Researcher: The target is a PaaI family thioesterase from Bacteroidota: MQWLDPVLVKATEGQLTFAYTIRPEMTNPIGTLHGGVTAAIIDDAIGATMFSLGEPHFYTTLNNVIDYFAPAWPGQEVLAITSLIKRGRQIVHAQCEIRERNENKLLARGISNLMRTDRKKEINT

The starting nanobody, numbered sequentially like the target, is: QVQLVESGGGLVQAGGSLRLSCAASGFTLSTAHVAWYRQAPGKEREWVAAIGKSSGRTKYADSVKGRFTISRDNAKNTVYLQMNSLKPEDTAVYYCYVLSRRAYWGQGTQVTVSA

In silico complex, binder last:
């Protein structure tokens, strides 16, 4: 999602880290990072992680459960750090932590289950 | 097929400059996450620099800030790493990493910086 303006800063198999700068337009009425924007970051990062696995099939999100622990403020940089908890034949269980970059404070955590579809990826599209 | 070809490596004396290229075929780099990594002998592969998909926003590892510049030429479907003020500790194989609908690593280009 281009509006989020992610920058990929770490890549290993099954784990990606993206950096985001929190902008004023990403805030809720009280001036902190909107929970909906956090949810979009988590979903986008997990989706990119699924793409990085090289699986021939597309996966669809069954759920995305997010716990919010602390606020973030405009001007802060946050990291979205994904990992695979379990990679089954039909279901992948994934996690994404949102951490403030300077102090590594945990801001939010998402857990998702993704199901393999019959739809295959096209290599050149 | 998607191919990534790194080039521009070589032997250079400390203080010198090199420009690495990562040319893609089979898909468009402007819609992908692109990063440079390097791996020195006996060490783990480390992230060096990255450029955002559409914004062109860049980020660098602390060890290379101010010396290296990542850039993209969309007309040539190519990403560059300009490396200035090279040091012996920059000696490594440099890899282009591209993430779009799949992850791709290039084959690597050797950079050797002599004292």
């Amino acid at each position: 999602m281009q509006w989020l303006d992610p920058v990929l800063v770490k890549a290993t198999e099954g784990q990606l880290t993206f950096a985001y700068t929190i902008r004023p337009e990403m805030t809720n009425p009280i001036g902190t990072l909107h929970g909906g924007v956090t949810a979009a970051i988590i979903d986008d990062a997990i989706g990119a992680t699924m793409f990085s696995l090289g699986e021939p099939h597309f996966y669809t999100t069954l759920n995305n459960v997010i716990d919010y622990f602390a606020p973030a403020w405009p001007g802060q940089e946050v990291l979205a750090i994904t990992s695979l908890i379990k990679r089954g034949r039909q279901i992948v269980h994934a996690q994404c932590e949102i951490r403030e970059r300077n102090e590594n404070k945990l801001l939010a955590r998402g857990i998702s289950n993704l199901m393999r579809t019959d739809r295959k990826k096209e290599i050149n599209t | 097929q998607v191919q990534l070809v790194e080039s521009g490596g070589g032997l250079v004396q400390a203080g010198g400059s090199l420009r690495l290229s990562c040319a893609a075929s089979g898909f468009t780099l402007s819609t992908a996450h692109v990063a440079w990594y390097r791996q020195a002998p006996g060490k783990e592969r480390e992230w060096v620099a990255a450029i955002g998909k559409s914004s062109g926003r860049t980020k660098y590892a602390d060890s290379v800030k101010g010396r290296f510049t990542i850039s993209r030429d969309n007309a040539k479907n190519t990403v560059y790493l300009q490396m200035n003020s090279l040091k012996p500790e920059d000696t490594a194989v440099y890899y282009c990493y591209v993430l779009s609908r799949r992850a791709y690593w290039g084959q690597g280009t050797q950079v050797t910086v002599s004292a």

Where do they meet?

Modeller: Binder H33 and Y97 flank target L8, while framework Y37 and W47 touch the same strand. CDR2 meets the loop around target D5, and CDR3 rests against the helix bearing target F51. Every structure here, like every gain, loss or tie, is computed rather than measured.

Researcher: What do A50→P, S54→Q and Y97→V do together?

Modeller: They are predicted to destabilize the complex severely. Originally, A50 grazes target V7 and L8, S54 touches target Q2, and Y97 covers target L8 and A11. The variant has no reliable placement, and no single edit can be blamed.

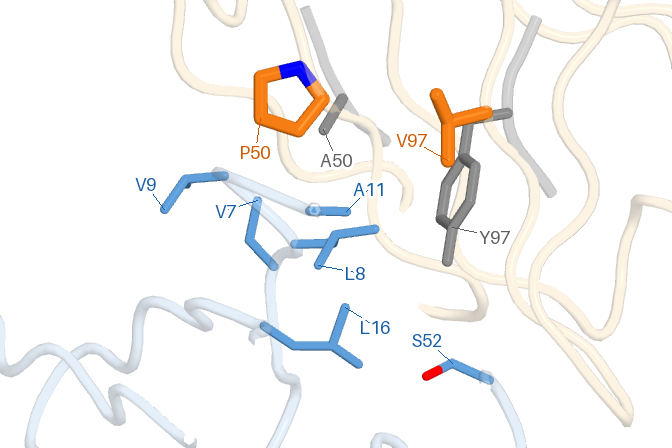
A50→P and Y97→V near target V7, L8 and A11, with old side chains gray, new ones orange and target residues blue. Throughout, dashed lines are the polar contacts of just the one model drawn; the description keeps to bonds found in a majority of the models.

Researcher: And H33→M, S100→V and A103→T?

Modeller: Predicted binding is far weaker. H33 lies against target P6, L8 and F18, while S100 brushes target F51 and A103 meets target S52. The replacements' contacts are uncertain, leaving the cause open.

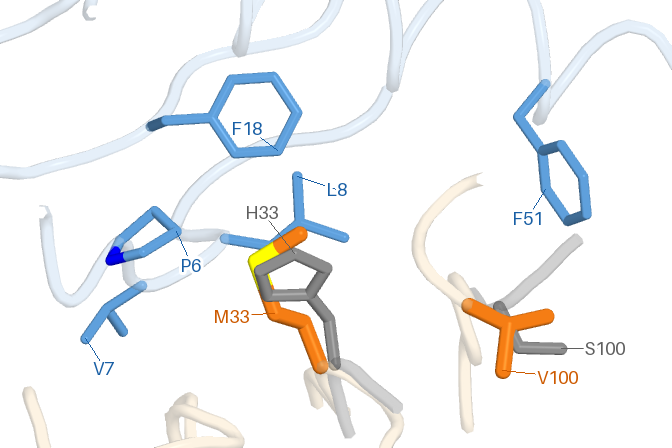
H33→M and S100→V near target P6, L8, F18 and F51.

Researcher: What about R57→F, L99→Y and A103→I?

Modeller: These are expected to hurt badly, and no dependable pose emerges. Phenylalanine cannot reproduce R57's salt bridge to target D5, and the other edits add bulk against the target helix. Either could contribute.

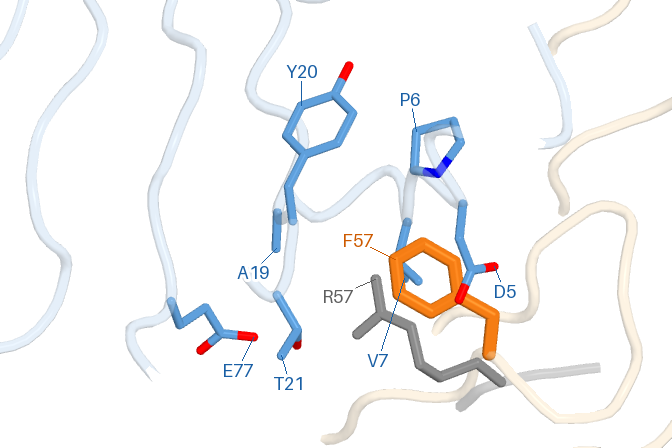
R57→F overlaid on the earlier pose, near target D5, V7 and A19.

Researcher: How does G52→S fare?

Modeller: It is predicted to boost binding and becomes the current lead. Glycine only skims target P6 and V7, whereas serine hydrogen-bonds to target D5 and the P6 backbone. Binder S55 gains a backbone hydrogen bond to that aspartate too, suggesting that the small hydroxyl helps organize CDR2.

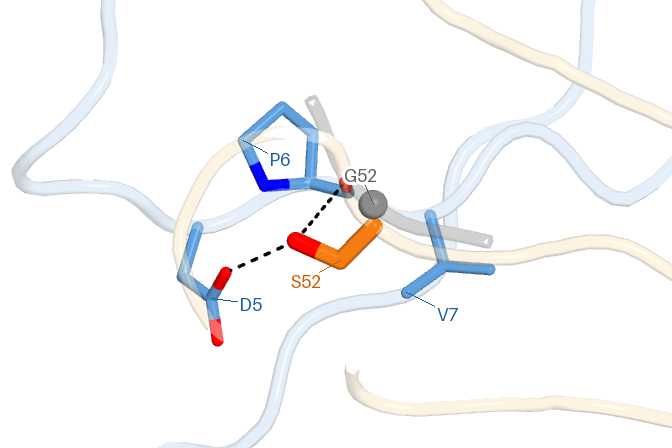
G52→S beside target D5, P6 and V7.

Researcher: On that lead, what does R57→A do?

Modeller: Predicted binding is weaker. In the lead, this CDR2 arginine forms salt bridges with target D5 and E77 and hydrogen-bonds to target T21 and the D5 and A19 backbones. Alanine scarcely reaches the target, so losing that network probably explains the cost.

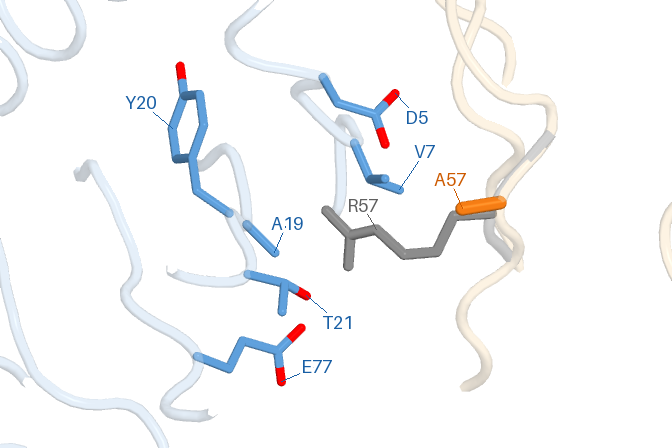
R57→A near target D5, A19, T21 and E77.

Researcher: And S54→G, S55→D and Y97→F?

Modeller: The combination is computed to be highly unfavorable, with no trustworthy placement. In the lead, both serines touch target D5, and Y97 covers target L8 and A11. Aspartate at 55 might repel target D5, but its effect is not isolated.

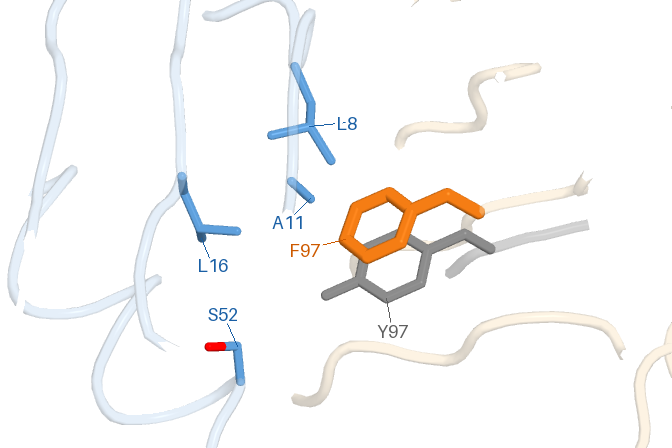
Y97→F near target L8, A11 and L16.

Researcher: What happens with S52→I?

Modeller: It is predicted to diminish binding sharply, leaving the pose unresolved. Isoleucine lacks the hydroxyl for serine's bonding around target D5 and P6, and its bulk probably crowds that loop.

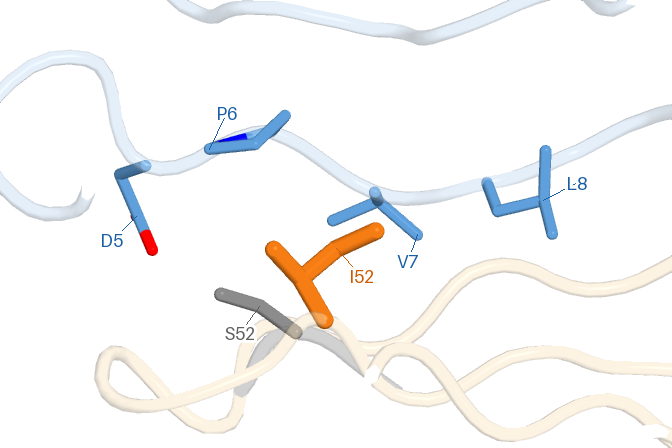
S52→I overlaid on the earlier pose, beside target D5 and P6.

Researcher: How about R57→M?

Modeller: That is expected to hurt. Methionine is long but uncharged, and merely grazes target V7 and T21. Binder K59 picks up packing against target A19 and E77, apparently too little to replace arginine's polar bonds.

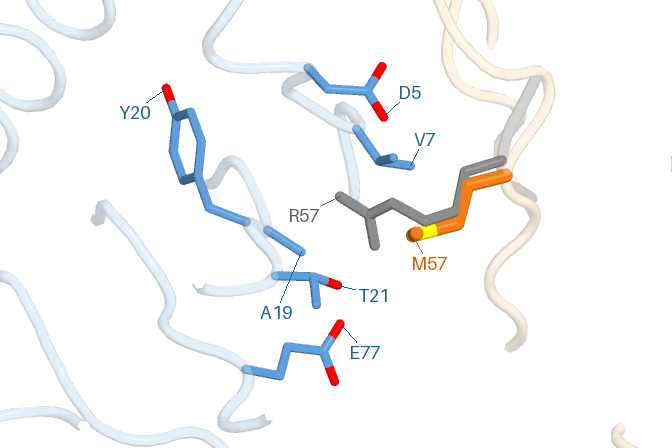
R57→M near target D5, V7, T21 and E77.

Researcher: And S52→V?

Modeller: Predicted binding is much weaker, with no convincing pose. Valine cannot make serine's side-chain hydrogen bond to target D5. Neither can glycine, which still docks, so branched bulk is the likely additional problem.

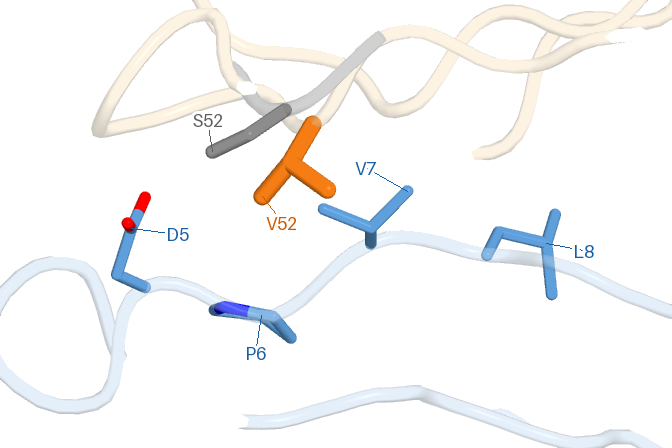
S52→V overlaid on the earlier pose, beside target D5, P6 and V7.

Researcher: What comes of A35→V, A50→L and A103→G?

Modeller: They are predicted to destabilize the complex greatly. A35 and A50 lightly touch target L8, and A103 rests on target S52. Larger residues may crowd the strand while glycine gives up helix packing, but without a reliable pose this is conjecture.

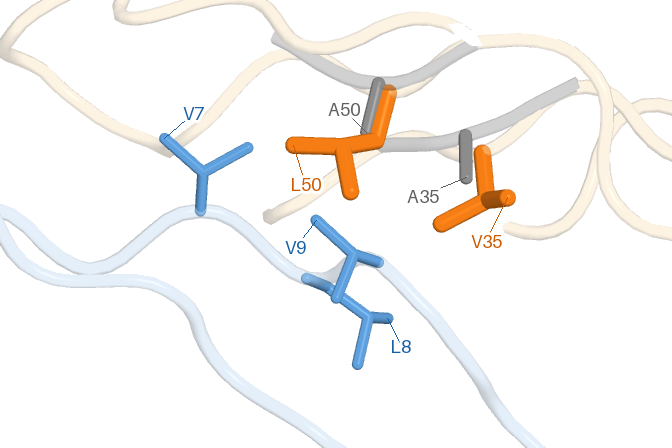
A50→L and A35→V overlaid on the earlier pose, near target V7, L8 and V9.

Researcher: What does R57→S do?

Modeller: It is computed to be unfavorable. Serine just skims target D5 and V7, and both of arginine's salt bridges disappear. New packing by binder Y37 and K59 does not appear to compensate.

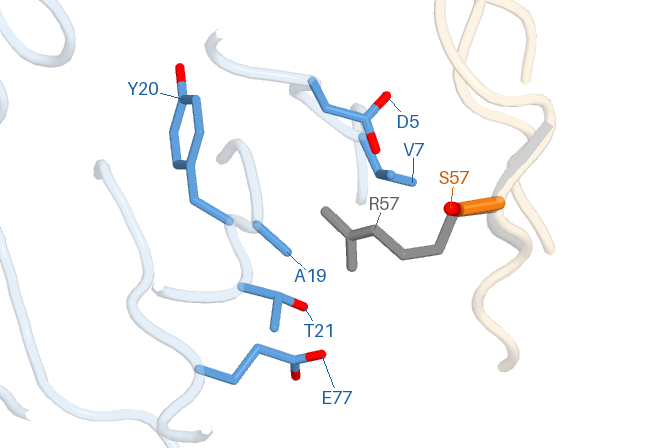
R57→S near target D5, V7 and E77.

Researcher: And H33→L, S52→G and R57→S together?

Modeller: They are predicted to diminish binding. Leucine keeps histidine's packing partners, and S57 now hydrogen-bonds to target D5. However, arginine's salt bridges and binder S52's hydrogen bonds are gone, and binder S54 loses target Q2. The thinner polar network plausibly accounts for it.

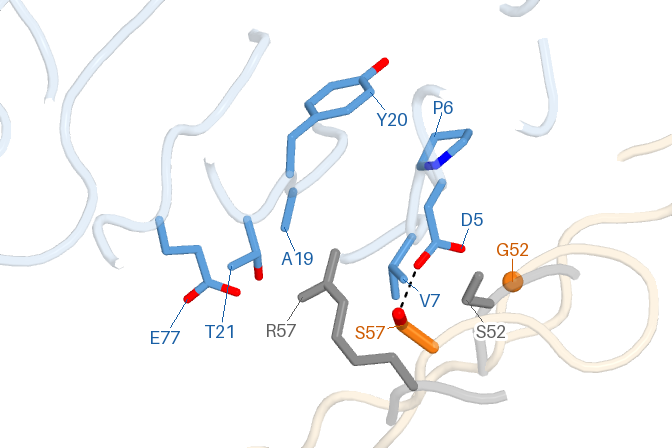
R57→S and S52→G near target D5, P6 and E77.

Researcher: How does R102→W fare?

Modeller: Predicted binding is stronger, making this the current lead. The CDR3 arginine hardly touches target F51. Tryptophan lies against target G54, E55 and K121 and hydrogen-bonds to the target E122 backbone, while binder R101 gains a backbone hydrogen bond to target K121. The broad ring seems to extend the interface onto these loops.

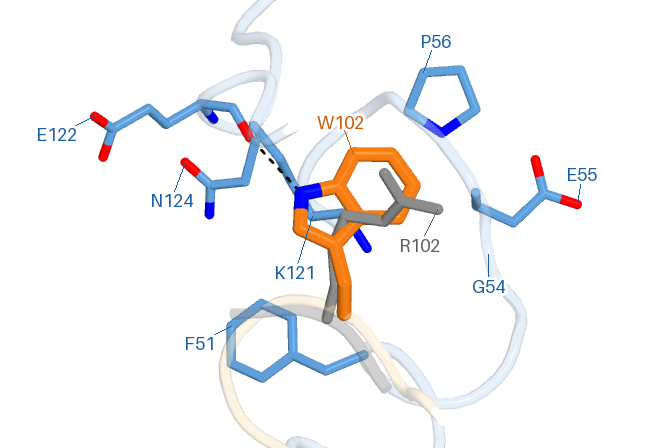
R102→W near target G54, E55, K121 and E122.

Researcher: What about S55→T?

Modeller: Predicted binding is essentially unchanged, so serine stays. Threonine retains both hydrogen bonds to target D5 and adds packing there, without evident benefit.

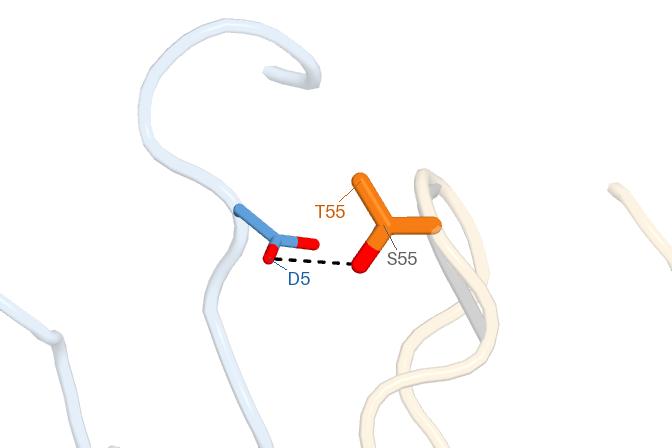
S55→T beside target D5.

Researcher: And W102→V?

Modeller: It is predicted to destabilize the complex. Valine loses tryptophan's loop contacts and only brushes target F51. Hydrophobicity alone seems insufficient, and the earlier arginine suggests length alone is too.

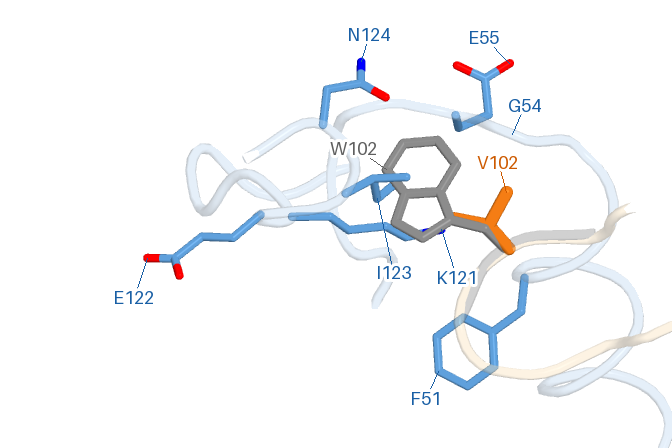
W102→V near target F51, G54, E55 and K121.

Researcher: What happens with S55→N?

Modeller: It is computed to be about neutral, and the lead stands. Asparagine loses serine's hydrogen bonds to target D5 and makes no lasting contact, while binder S54 also loses contacts. The contacts do not explain why this costs so little.

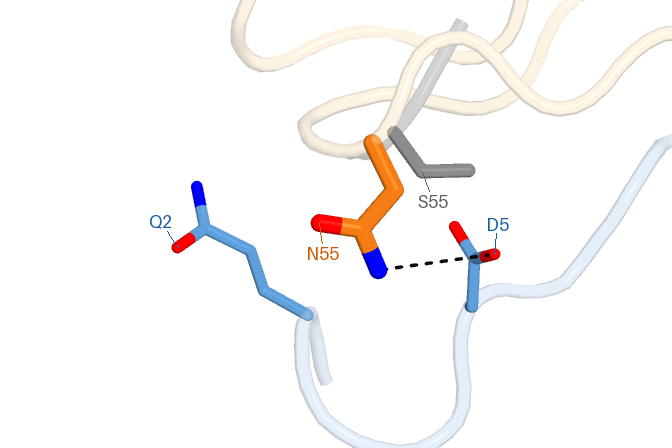
S55→N near target Q2 and D5.

Researcher: How about I51→P, S54→R and K59→N?

Modeller: Together they are predicted to stabilize the complex, and all enter the current lead. Position 51 remains marginal to the interface. R54 still lies against target Q2 and D5, trading a hydrogen bond to the former for one to the latter, though it approaches positively charged target R23. N59 gives up lysine's salt bridge to target E77 but replaces a like-charge encounter with target R101 by a hydrogen bond. Binder S30 and K53 also gain contacts with target Q2. Charge relief or loop reshaping may help, but neither is isolated.

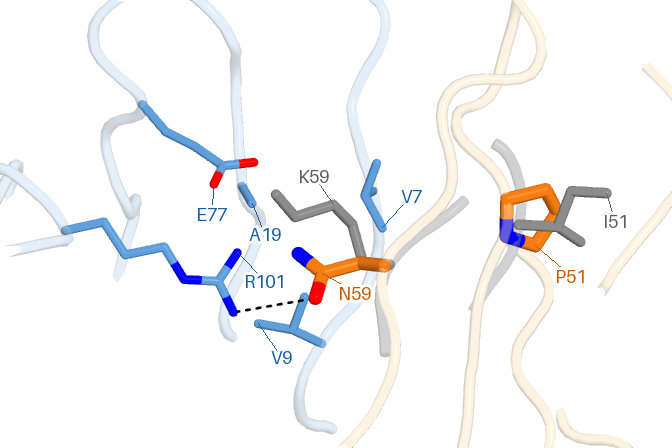
K59→N and I51→P near target V7, V9, E77 and R101.

Researcher: And H33→I, R54→S and R57→S?

Modeller: These are expected to hurt greatly. The pose shifts, and I33 keeps target L8 and F18 but loses P6. S54 hydrogen-bonds to target D5 without arginine's packing, and S57 has no stable contact in place of the salt bridges. Losing R57 probably contributes, given its single edits.

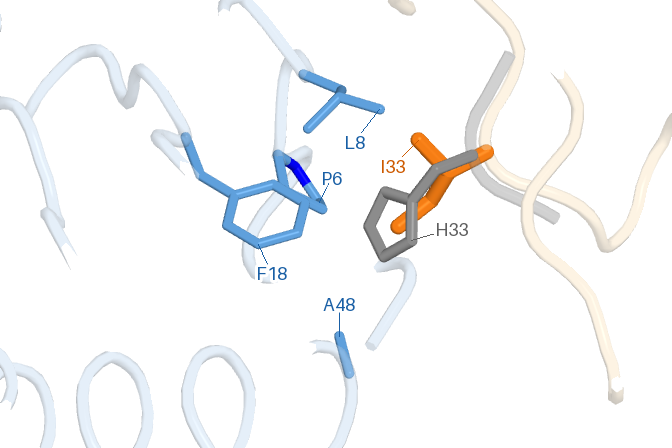
H33→I near target P6, L8 and F18.

Researcher: Which design is best overall?

Modeller: The one carrying I51→P, G52→S, S54→R, K59→N and R102→W, whose predicted binding is far stronger than the starting nanobody's: QVQLVESGGGLVQAGGSLRLSCAASGFTLSTAHVAWYRQAPGKEREWVAAPSKRSGRTNYADSVKGRFTISRDNAKNTVYLQMNSLKPEDTAVYYCYVLSRWAYWGQGTQVTVSA

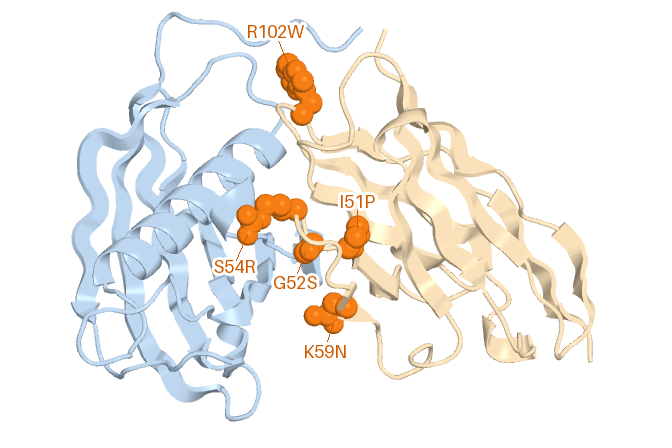
The final complex, with the target pale blue, the binder pale orange and side chains differing from the start as orange spheres.

Researcher: What does this target want from a binder?

Modeller: The predictions favor a polar CDR2 around target D5, with a small hydrogen-bonding serine at binder 52 and an arginine at 57 that also reaches target E77. In CDR3, they favor tryptophan at 102, spanning the target's G54 and K121 loops. Binder P51, R54 and N59 are supported only as a set, while 55 tolerates threonine or asparagine.

Binder H33, Y97 and L99 cover hydrophobic target surface, although none is edited alone. Combinations that alter them, or enlarge binder A35 and A50, fare poorly. The clearest things to avoid, according to the predictions, are branched hydrophobic residues at binder 52, uncharged replacements at 57, and a small side chain at 102.